Side-chain changes in a minibinder against the relaxosome protein MobC

A long helical surface poses a problem of chemical matching: a binder must cover exposed nonpolar side chains while accommodating the charged and polar groups between them. The target here was such a surface on the plasmid mobilization relaxosome protein MobC from Chitinophaga, and the binder was an 80-residue, three-helix protein. All structures and binding outcomes described here came from models, and none was measured.

Target sequence, possibly a single domain: MEKKTNKWISIRTKPGDYDAIYNRFQQTTCRNLSQYARQVLLNKPVVLKYRNQSADEILSALIGIKNEISAIGNNYNQEVKRLHTLKDSPEMLTWILSNELRHKQLLDFIRDIFFKLEKIHESCMQK

Starting binder sequence: MSPMKLIRKLFRVLLAIMPFFRALEEILELAREKRENNPDGELTDEDKEEVLAKAKKFLEKFGPGGAQDAYDKIMNSDDD

This is the structural model for those sequences.
């Protein structure tokens, strides 16, 4: 049986295609682009970094959401304390009306948090 | 703490605080509706008393620190 040497495959790509291939390679645990290309061309499994990065990214996003919810709770506490302090005074109505836009923005922010948390939950259920 | 445990705790906190923010928004919607129904776009003295009455009922239902206390209790819980 003849001794075989390594052979090269050279592939000319358009600039946009090269960038797309390289970006997909960078998402994998492959050591270099040649390894990535070989695995794909041989239809072999390619392990994605995102399994571990996805867990880290999920935890980072959840910590961010936790901090946002904590700030909302603190805002609630401050608002209720302020309203109790102003109870039975004419300043209570002034304070309520002057904060109307801020309260609408806060409610929209809470709805965005619900949406983000639902997306993260769906992502976890698919794994 | 696992990501799934944290997700469930965060949902529980959001659901615990949502009634406060909805009730506060209802007060603001009442004020907005009164302004829109008035020709000058301002609250009458009767409208102001109605908004304040709703705000007083809100304060009877929601004590200070309630949302932060719920957050702390849920987030520091060992059980789901």
């Amino acid at each position: 049986m003849e001794k075989k040497t390594n052979k090269w495959i050279s592939i000319r790509t358009k600039p946009g295609d090269y960038d797309a291939i390289y970006n997909r390679f960078q998402q994998t645990t492959c050591r270099n682009l040649s390894q990535y290309a070989r695995q794909v061309l041989l239809n072999k499994p390619v392990v994605l970094k995102y399994r571990n990065q996805s867990a880290d990214e999920i935890l980072s996003a959840l910590i961010g959401i936790k901090n946002e919810i904590s700030a909302i709770g603190n805002n609630y506490n401050q608002e209720v304390k302020r309203l109790h302090t102003l109870k039975d005074s004419p300043e209570m109505l002034t304070w309520i009306l002057s904060n109307e836009l801020r309260h609408k923005q806060l409610l929209d922010f809470i709805r965005d948090i619900f949406f983000k948390l639902e997306k993260i939950h769906e992502s976890c259920m698919q794994k | 703490m696992s990501p799934m445990k944290l997700i469930r705790k965060l949902f529980r906190v959001l659901l615990a605080i949502m009634p406060f923010f909805r009730a506060l928004e209802e007060i603001l919607e009442l004020a907005r509706e009164k302004r829109e129904n008035n020709p000058d776009g301002e609250l009458t003295d009767e409208d102001k008393e109605e908004v304040l009455a709703k705000a007083k009922k809100f304060l009877e239902k929601f004590g200070p620190g309630g949302a932060q206390d719920a957050y702390d209790k849920i987030m520091n819980s060992d059980d789901d």

The first design carried L28F in helix 1 of the binder, and predicted affinity rose sharply. Leucine had rested against target Ile96, Glu100 and His103. Phenylalanine kept these partners and also reached Trp95 and Asn99, suggesting that a broad, flat ring covered this patch more completely. Although some contacts elsewhere were exchanged for others, the mutation was carried forward in the best design so far.

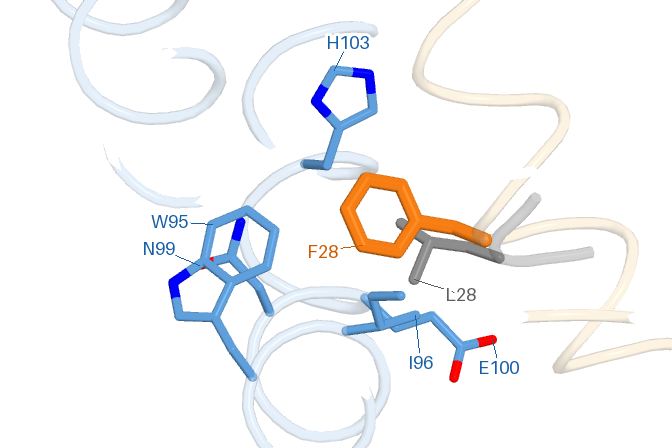
L28F beside target Trp95, Ile96, Asn99, Glu100 and His103, with the old side chain gray, the new one orange and target residues blue. These views use one predicted model apiece and draw its polar contacts as dashes; the text follows the consensus of the predictions, so the two can differ.

F11W, also in helix 1, left predicted affinity essentially unchanged. Tryptophan still met target Leu117 and Glu118 but traded Phe114 for His121, so the larger ring apparently shifted the contact without improving it. Like all the neutral mutations, it was not retained.

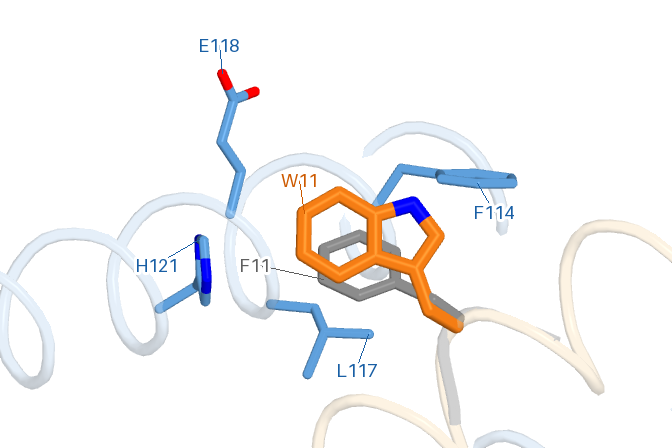
F11W with target Phe114, Leu117, Glu118 and His121.

R35K, late in helix 1, had little effect on predicted binding. Arginine had formed a salt bridge with target Glu100, whereas lysine only grazed Leu97. That ion pair seemed dispensable, perhaps because exposed charges are already well solvated by water.

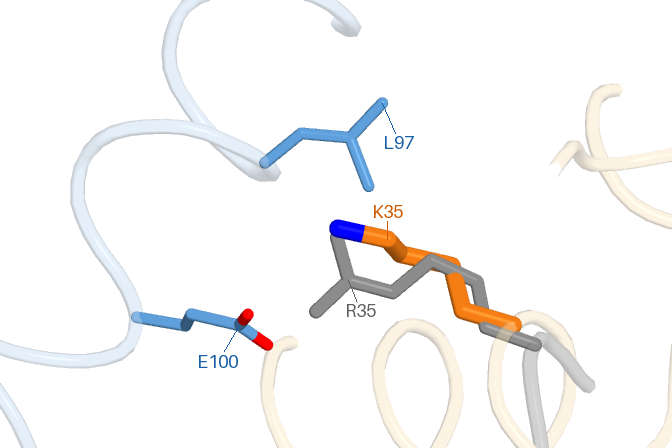
R35K with target Leu97 and Glu100.

With K56R in helix 2, predicted affinity held steady. Both side chains paired with Asp88 in a target loop, and either positive group appeared adequate.

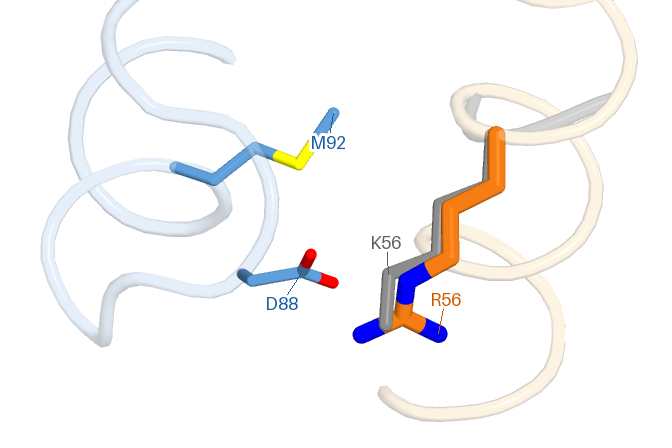
K56R with target Asp88 and Met92.

R22W in helix 1 was predicted neither to strengthen nor to weaken binding. Neither residue made a lasting contact with the target, so the added aromatic surface went unused.

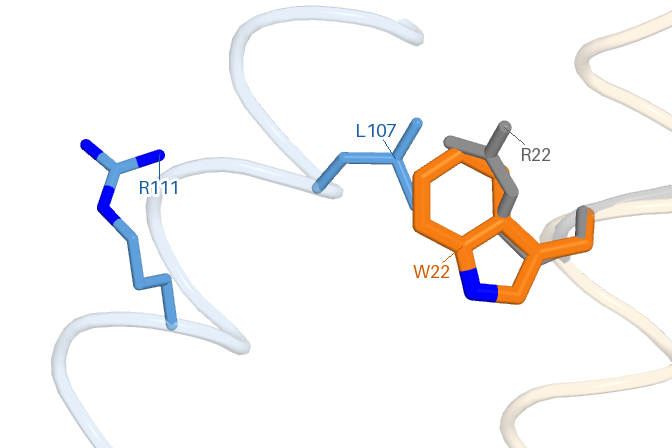
R22W with target Leu107 and Arg111.

L10F in helix 1 produced no appreciable change in predicted affinity. Phenylalanine lay against the same target residues as leucine: Leu62, Ile65, Lys66, Ile69 and Leu117. Leucine probably covered this largely nonpolar patch well enough already.

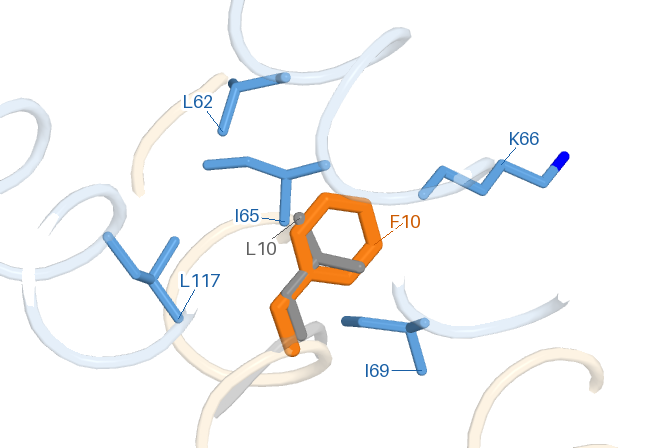
L10F with target Leu62, Ile65, Lys66, Ile69 and Leu117.

The next design combined F28L+A67V, and predicted affinity fell steeply. Restoring leucine gave up the contacts with target Trp95 and Asn99, while valine in helix 3 touched target Gly73 as well as Tyr76. Given the earlier effect of L28F alone, losing the ring was a likely cause, though valine may have contributed. The pair was discarded.

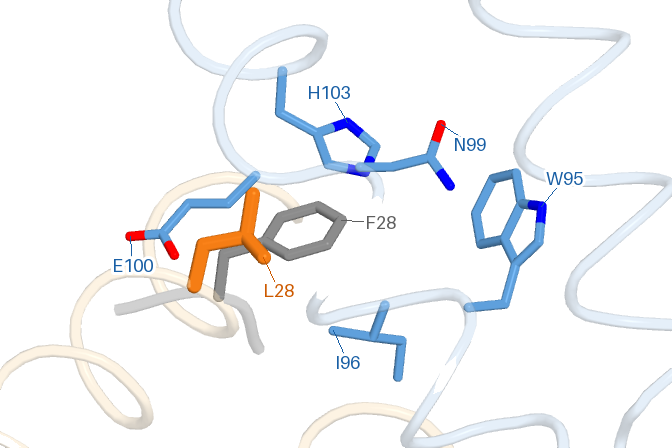
F28L with target Trp95, Ile96, Asn99, Glu100 and His103.

G65L, in the loop before helix 3, left predicted binding much as it was. Leucine, like glycine, merely brushed target Asn77 and found no nonpolar surface to cover.

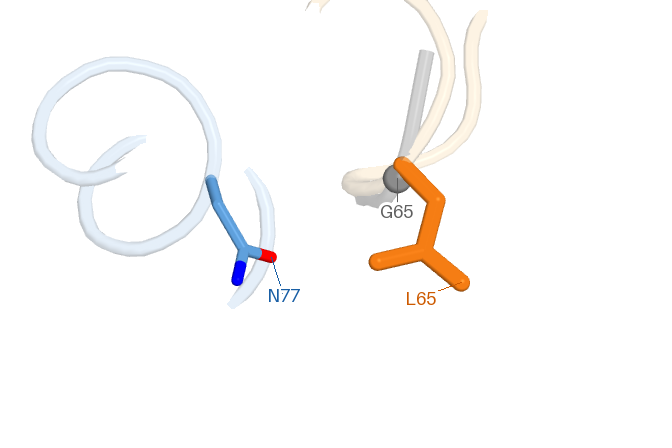
G65L with target Asn77.

For F21M+Y71L, predicted affinity stayed about level. Methionine in helix 1 kept the contacts with target Ile72, Tyr76, Leu106 and Ile110 and a backbone hydrogen bond to His103, and added packing against His103 and Leu107. Leucine in helix 3 kept target Ile69 but lost Ser70. The mutations could have been individually neutral or could have offset each other, and neither was kept from this design.

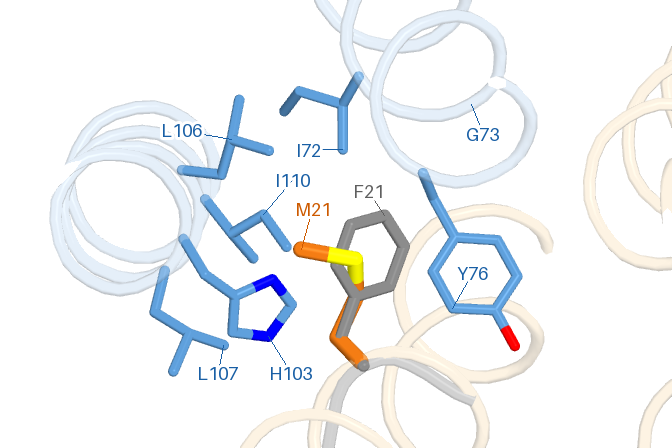
F21M with target Ile72, Tyr76, His103, Leu106, Leu107 and Ile110.

I27K in helix 1 was predicted to weaken binding greatly and was dropped. Isoleucine had leaned on target Ile96, but lysine found no stable partner, and the backbone hydrogen bond between binder Phe21 and target His103 also disappeared. Replacing a nonpolar contact with a charge may have unsettled this whole stretch of the helix.

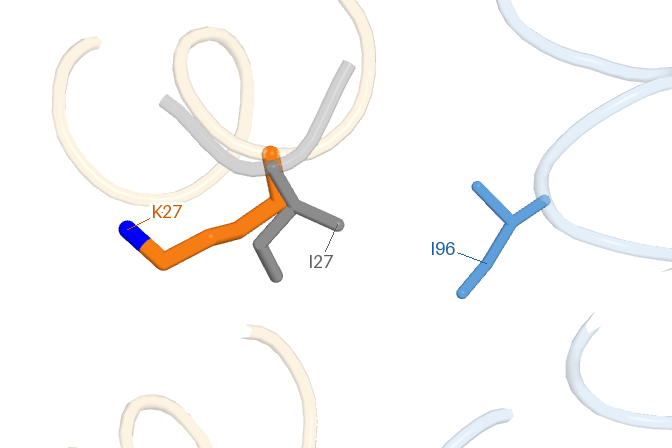
I27K with target Ile96.

L52I in helix 2 made little difference to predicted affinity. Isoleucine retained target Leu93 and released Met92, which suggested that the latter contact mattered little at this position.

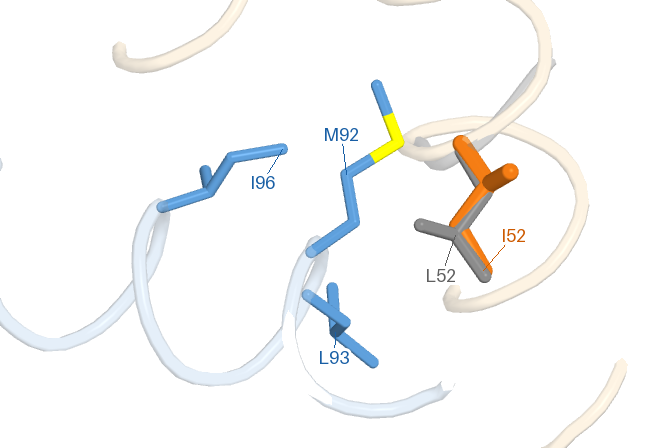
L52I with target Met92, Leu93 and Ile96.

F28R brought a large decrease in predicted affinity and was not kept. Arginine formed a salt bridge with target Glu79, hydrogen-bonded to the backbone of Ile96 and Ser98, and still touched His103. However, the ring's packing against Trp95, Ile96, Asn99 and Glu100 was gone. The new polar bonds, which come at the cost of shedding water, apparently could not replace it.

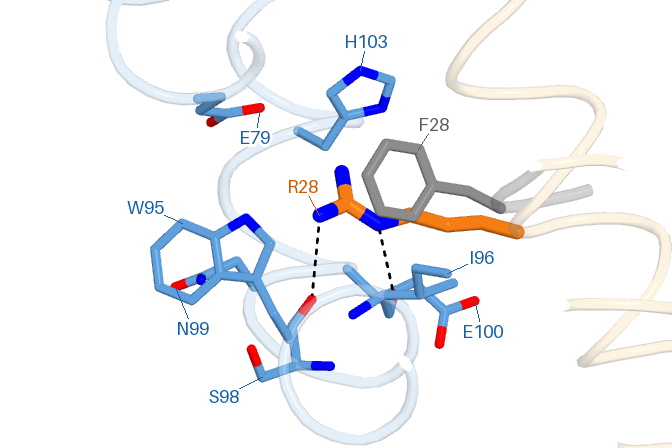
F28R with target Glu79, Trp95, Ile96, Ser98, Asn99, Glu100 and His103.

With F21M+G65N, predicted affinity increased, and both mutations entered the best design so far. The flexible methionine again added packing against target His103 and Leu107, while asparagine, like glycine, only skimmed target Asn77. Backbone hydrogen bonds also appeared between binder Phe20 and target Tyr76 and between binder Ala67 and target Asn77, hinting at a closer local fit. Neither mutation was tested alone, and F21M had brought no net gain alongside Y71L, so the improvement could not be assigned to either.

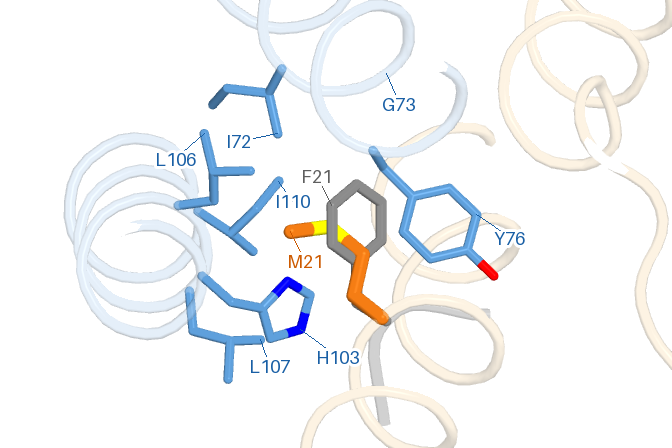
F21M with target Ile72, Tyr76, His103, Leu106, Leu107 and Ile110.

F20K in helix 1 was predicted to strengthen binding and was added to the best design so far. Lysine preserved both the packing against target Tyr76 and the backbone hydrogen bond, as its long aliphatic stem can lie along an aromatic ring. Elsewhere, binder Ala67 gained target Gly73 and binder Leu10 lost target Ile65. These small shifts did not clearly explain the gain.

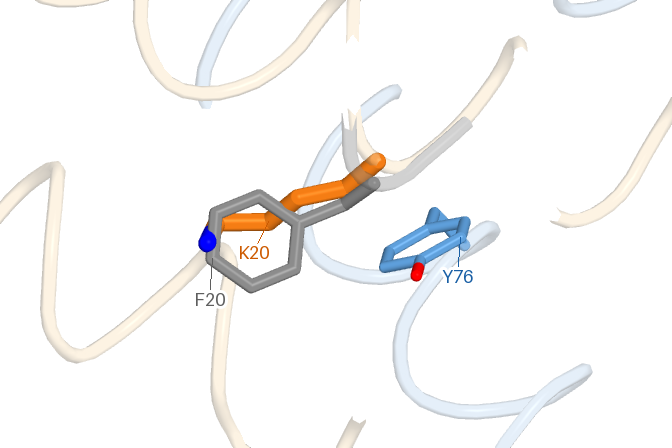
F20K with target Tyr76.

Predicted affinity scarcely moved with F11Y. Tyrosine kept target Phe114 and Leu117 but lost Glu118 and His121, and its hydroxyl gained no hydrogen bond to the target. Together with F11W, this suggested that the site accepted various aromatic rings, all of which reached Leu117.

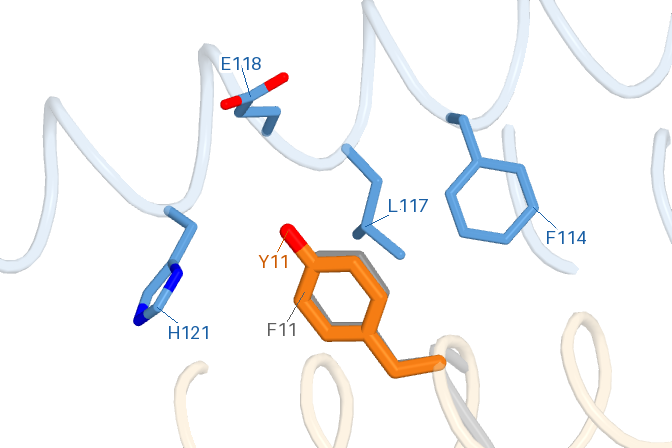
F11Y with target Phe114, Leu117, Glu118 and His121.

A67T in helix 3 lowered predicted affinity, so alanine stayed. Alanine had sat against target Gly73 and Tyr76, with a backbone hydrogen bond to Asn77. Threonine kept Tyr76 and hydrogen-bonded to Asn77 and the Gly73 backbone, but a branched, polar group may have fitted poorly where the helices approached closely. Binder Glu25 also moved near target Glu100, a potentially repulsive pairing.

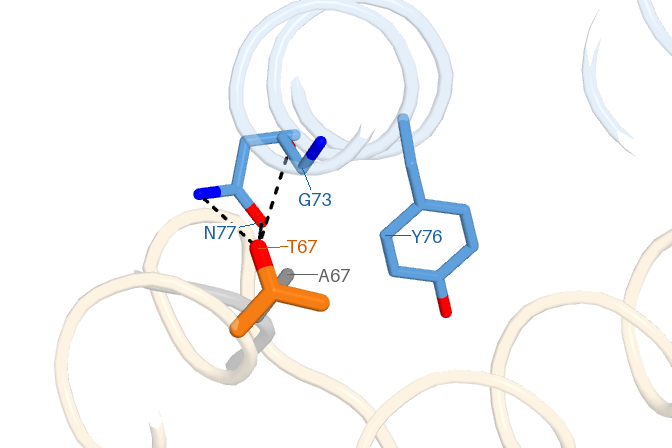
A67T with target Gly73, Tyr76 and Asn77.

L52F gave about the same predicted affinity as the best design so far. The ring met target Met92 and Leu93 just as leucine had, and the salt bridge from binder Arg35 to target Glu100 lapsed. Glu25 again approached Glu100, so that pairing alone seemed unlikely to account for the A67T result.

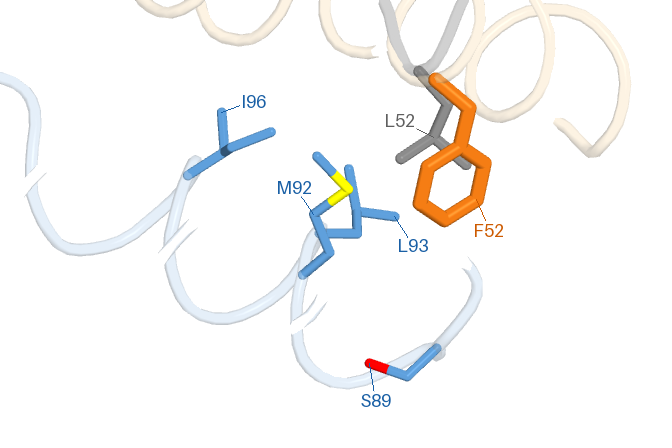
L52F with target Ser89, Met92, Leu93 and Ile96.

After L24E+R32F, both in helix 1, predicted affinity dropped markedly, and the pair was rejected. Leucine had contacted target Tyr76, Glu79 and His103. Glutamate hydrogen-bonded to Tyr76 but placed its negative charge near Glu79. Phenylalanine gave up arginine's salt bridge with target Glu100 and made only glancing contact there, and binder Phe28 lost target Trp95. Charge repulsion, the missing ion pair and disturbed packing were all plausible causes, and they could not be separated.

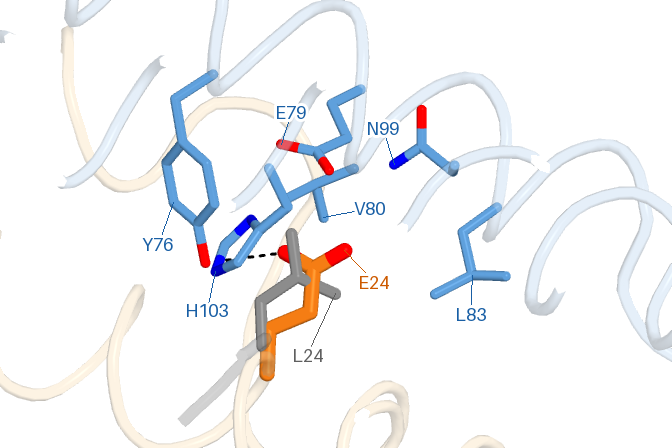
L24E with target Tyr76, Glu79, Val80, Leu83, Asn99 and His103.

I7V, early in helix 1, did not noticeably alter predicted affinity. The shorter valine still reached target Leu62, Leu117 and His121, so the extra carbon seemed unnecessary.

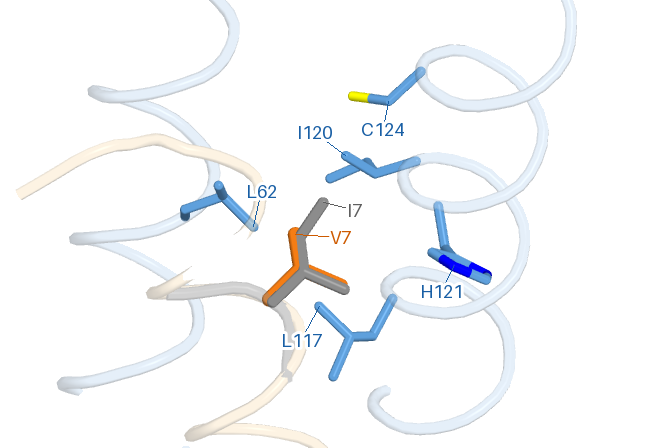
I7V with target Leu62, Leu117 and His121.

The best design overall carried F20K+F21M+L28F+G65N. Its interface was modelled with confidence, and its predicted affinity was far higher than that of the starting binder.

Final binder sequence: MSPMKLIRKLFRVLLAIMPKMRALEEIFELAREKRENNPDGELTDEDKEEVLAKAKKFLEKFGPNGAQDAYDKIMNSDDD

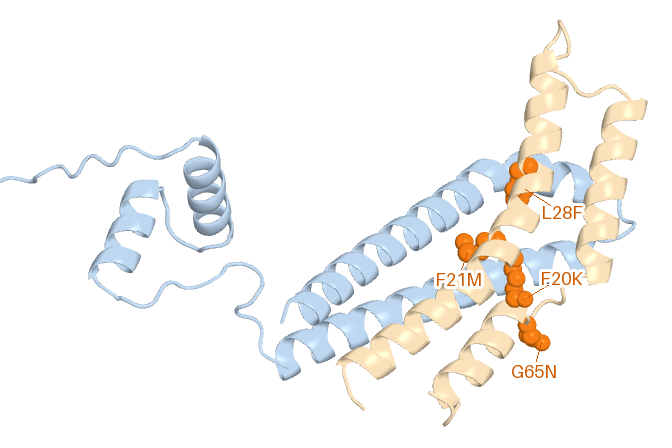
The final complex, with the target pale blue, the binder pale orange and side chains that differ from the start shown as orange spheres.

Overall, the predictions favored a long, mostly nonpolar face on binder helix 1. The clearest preferences were for phenylalanine at position 28, spanning target Trp95 to His103, and a nonpolar residue at 27 against target Ile96. The best design also had Met21 among target Ile72, Tyr76 and Leu107, Lys20 along target Tyr76, and a small Ala67 beside target Gly73. Met21 and Asn65 were supported only as a pair. Binder positions 7, 10 and 52 accepted alternative hydrophobic residues, position 11 accepted other aromatics, and position 56 accepted either lysine or arginine opposite target Asp88.

The predictions argued against lysine at binder position 27, leucine or arginine at 28, threonine at 67, and the combination of an acid at 24 with loss of Arg32. Extra bulk that reached no new target surface brought no predicted benefit, and new hydrogen bonds or salt bridges did not make up for lost packing.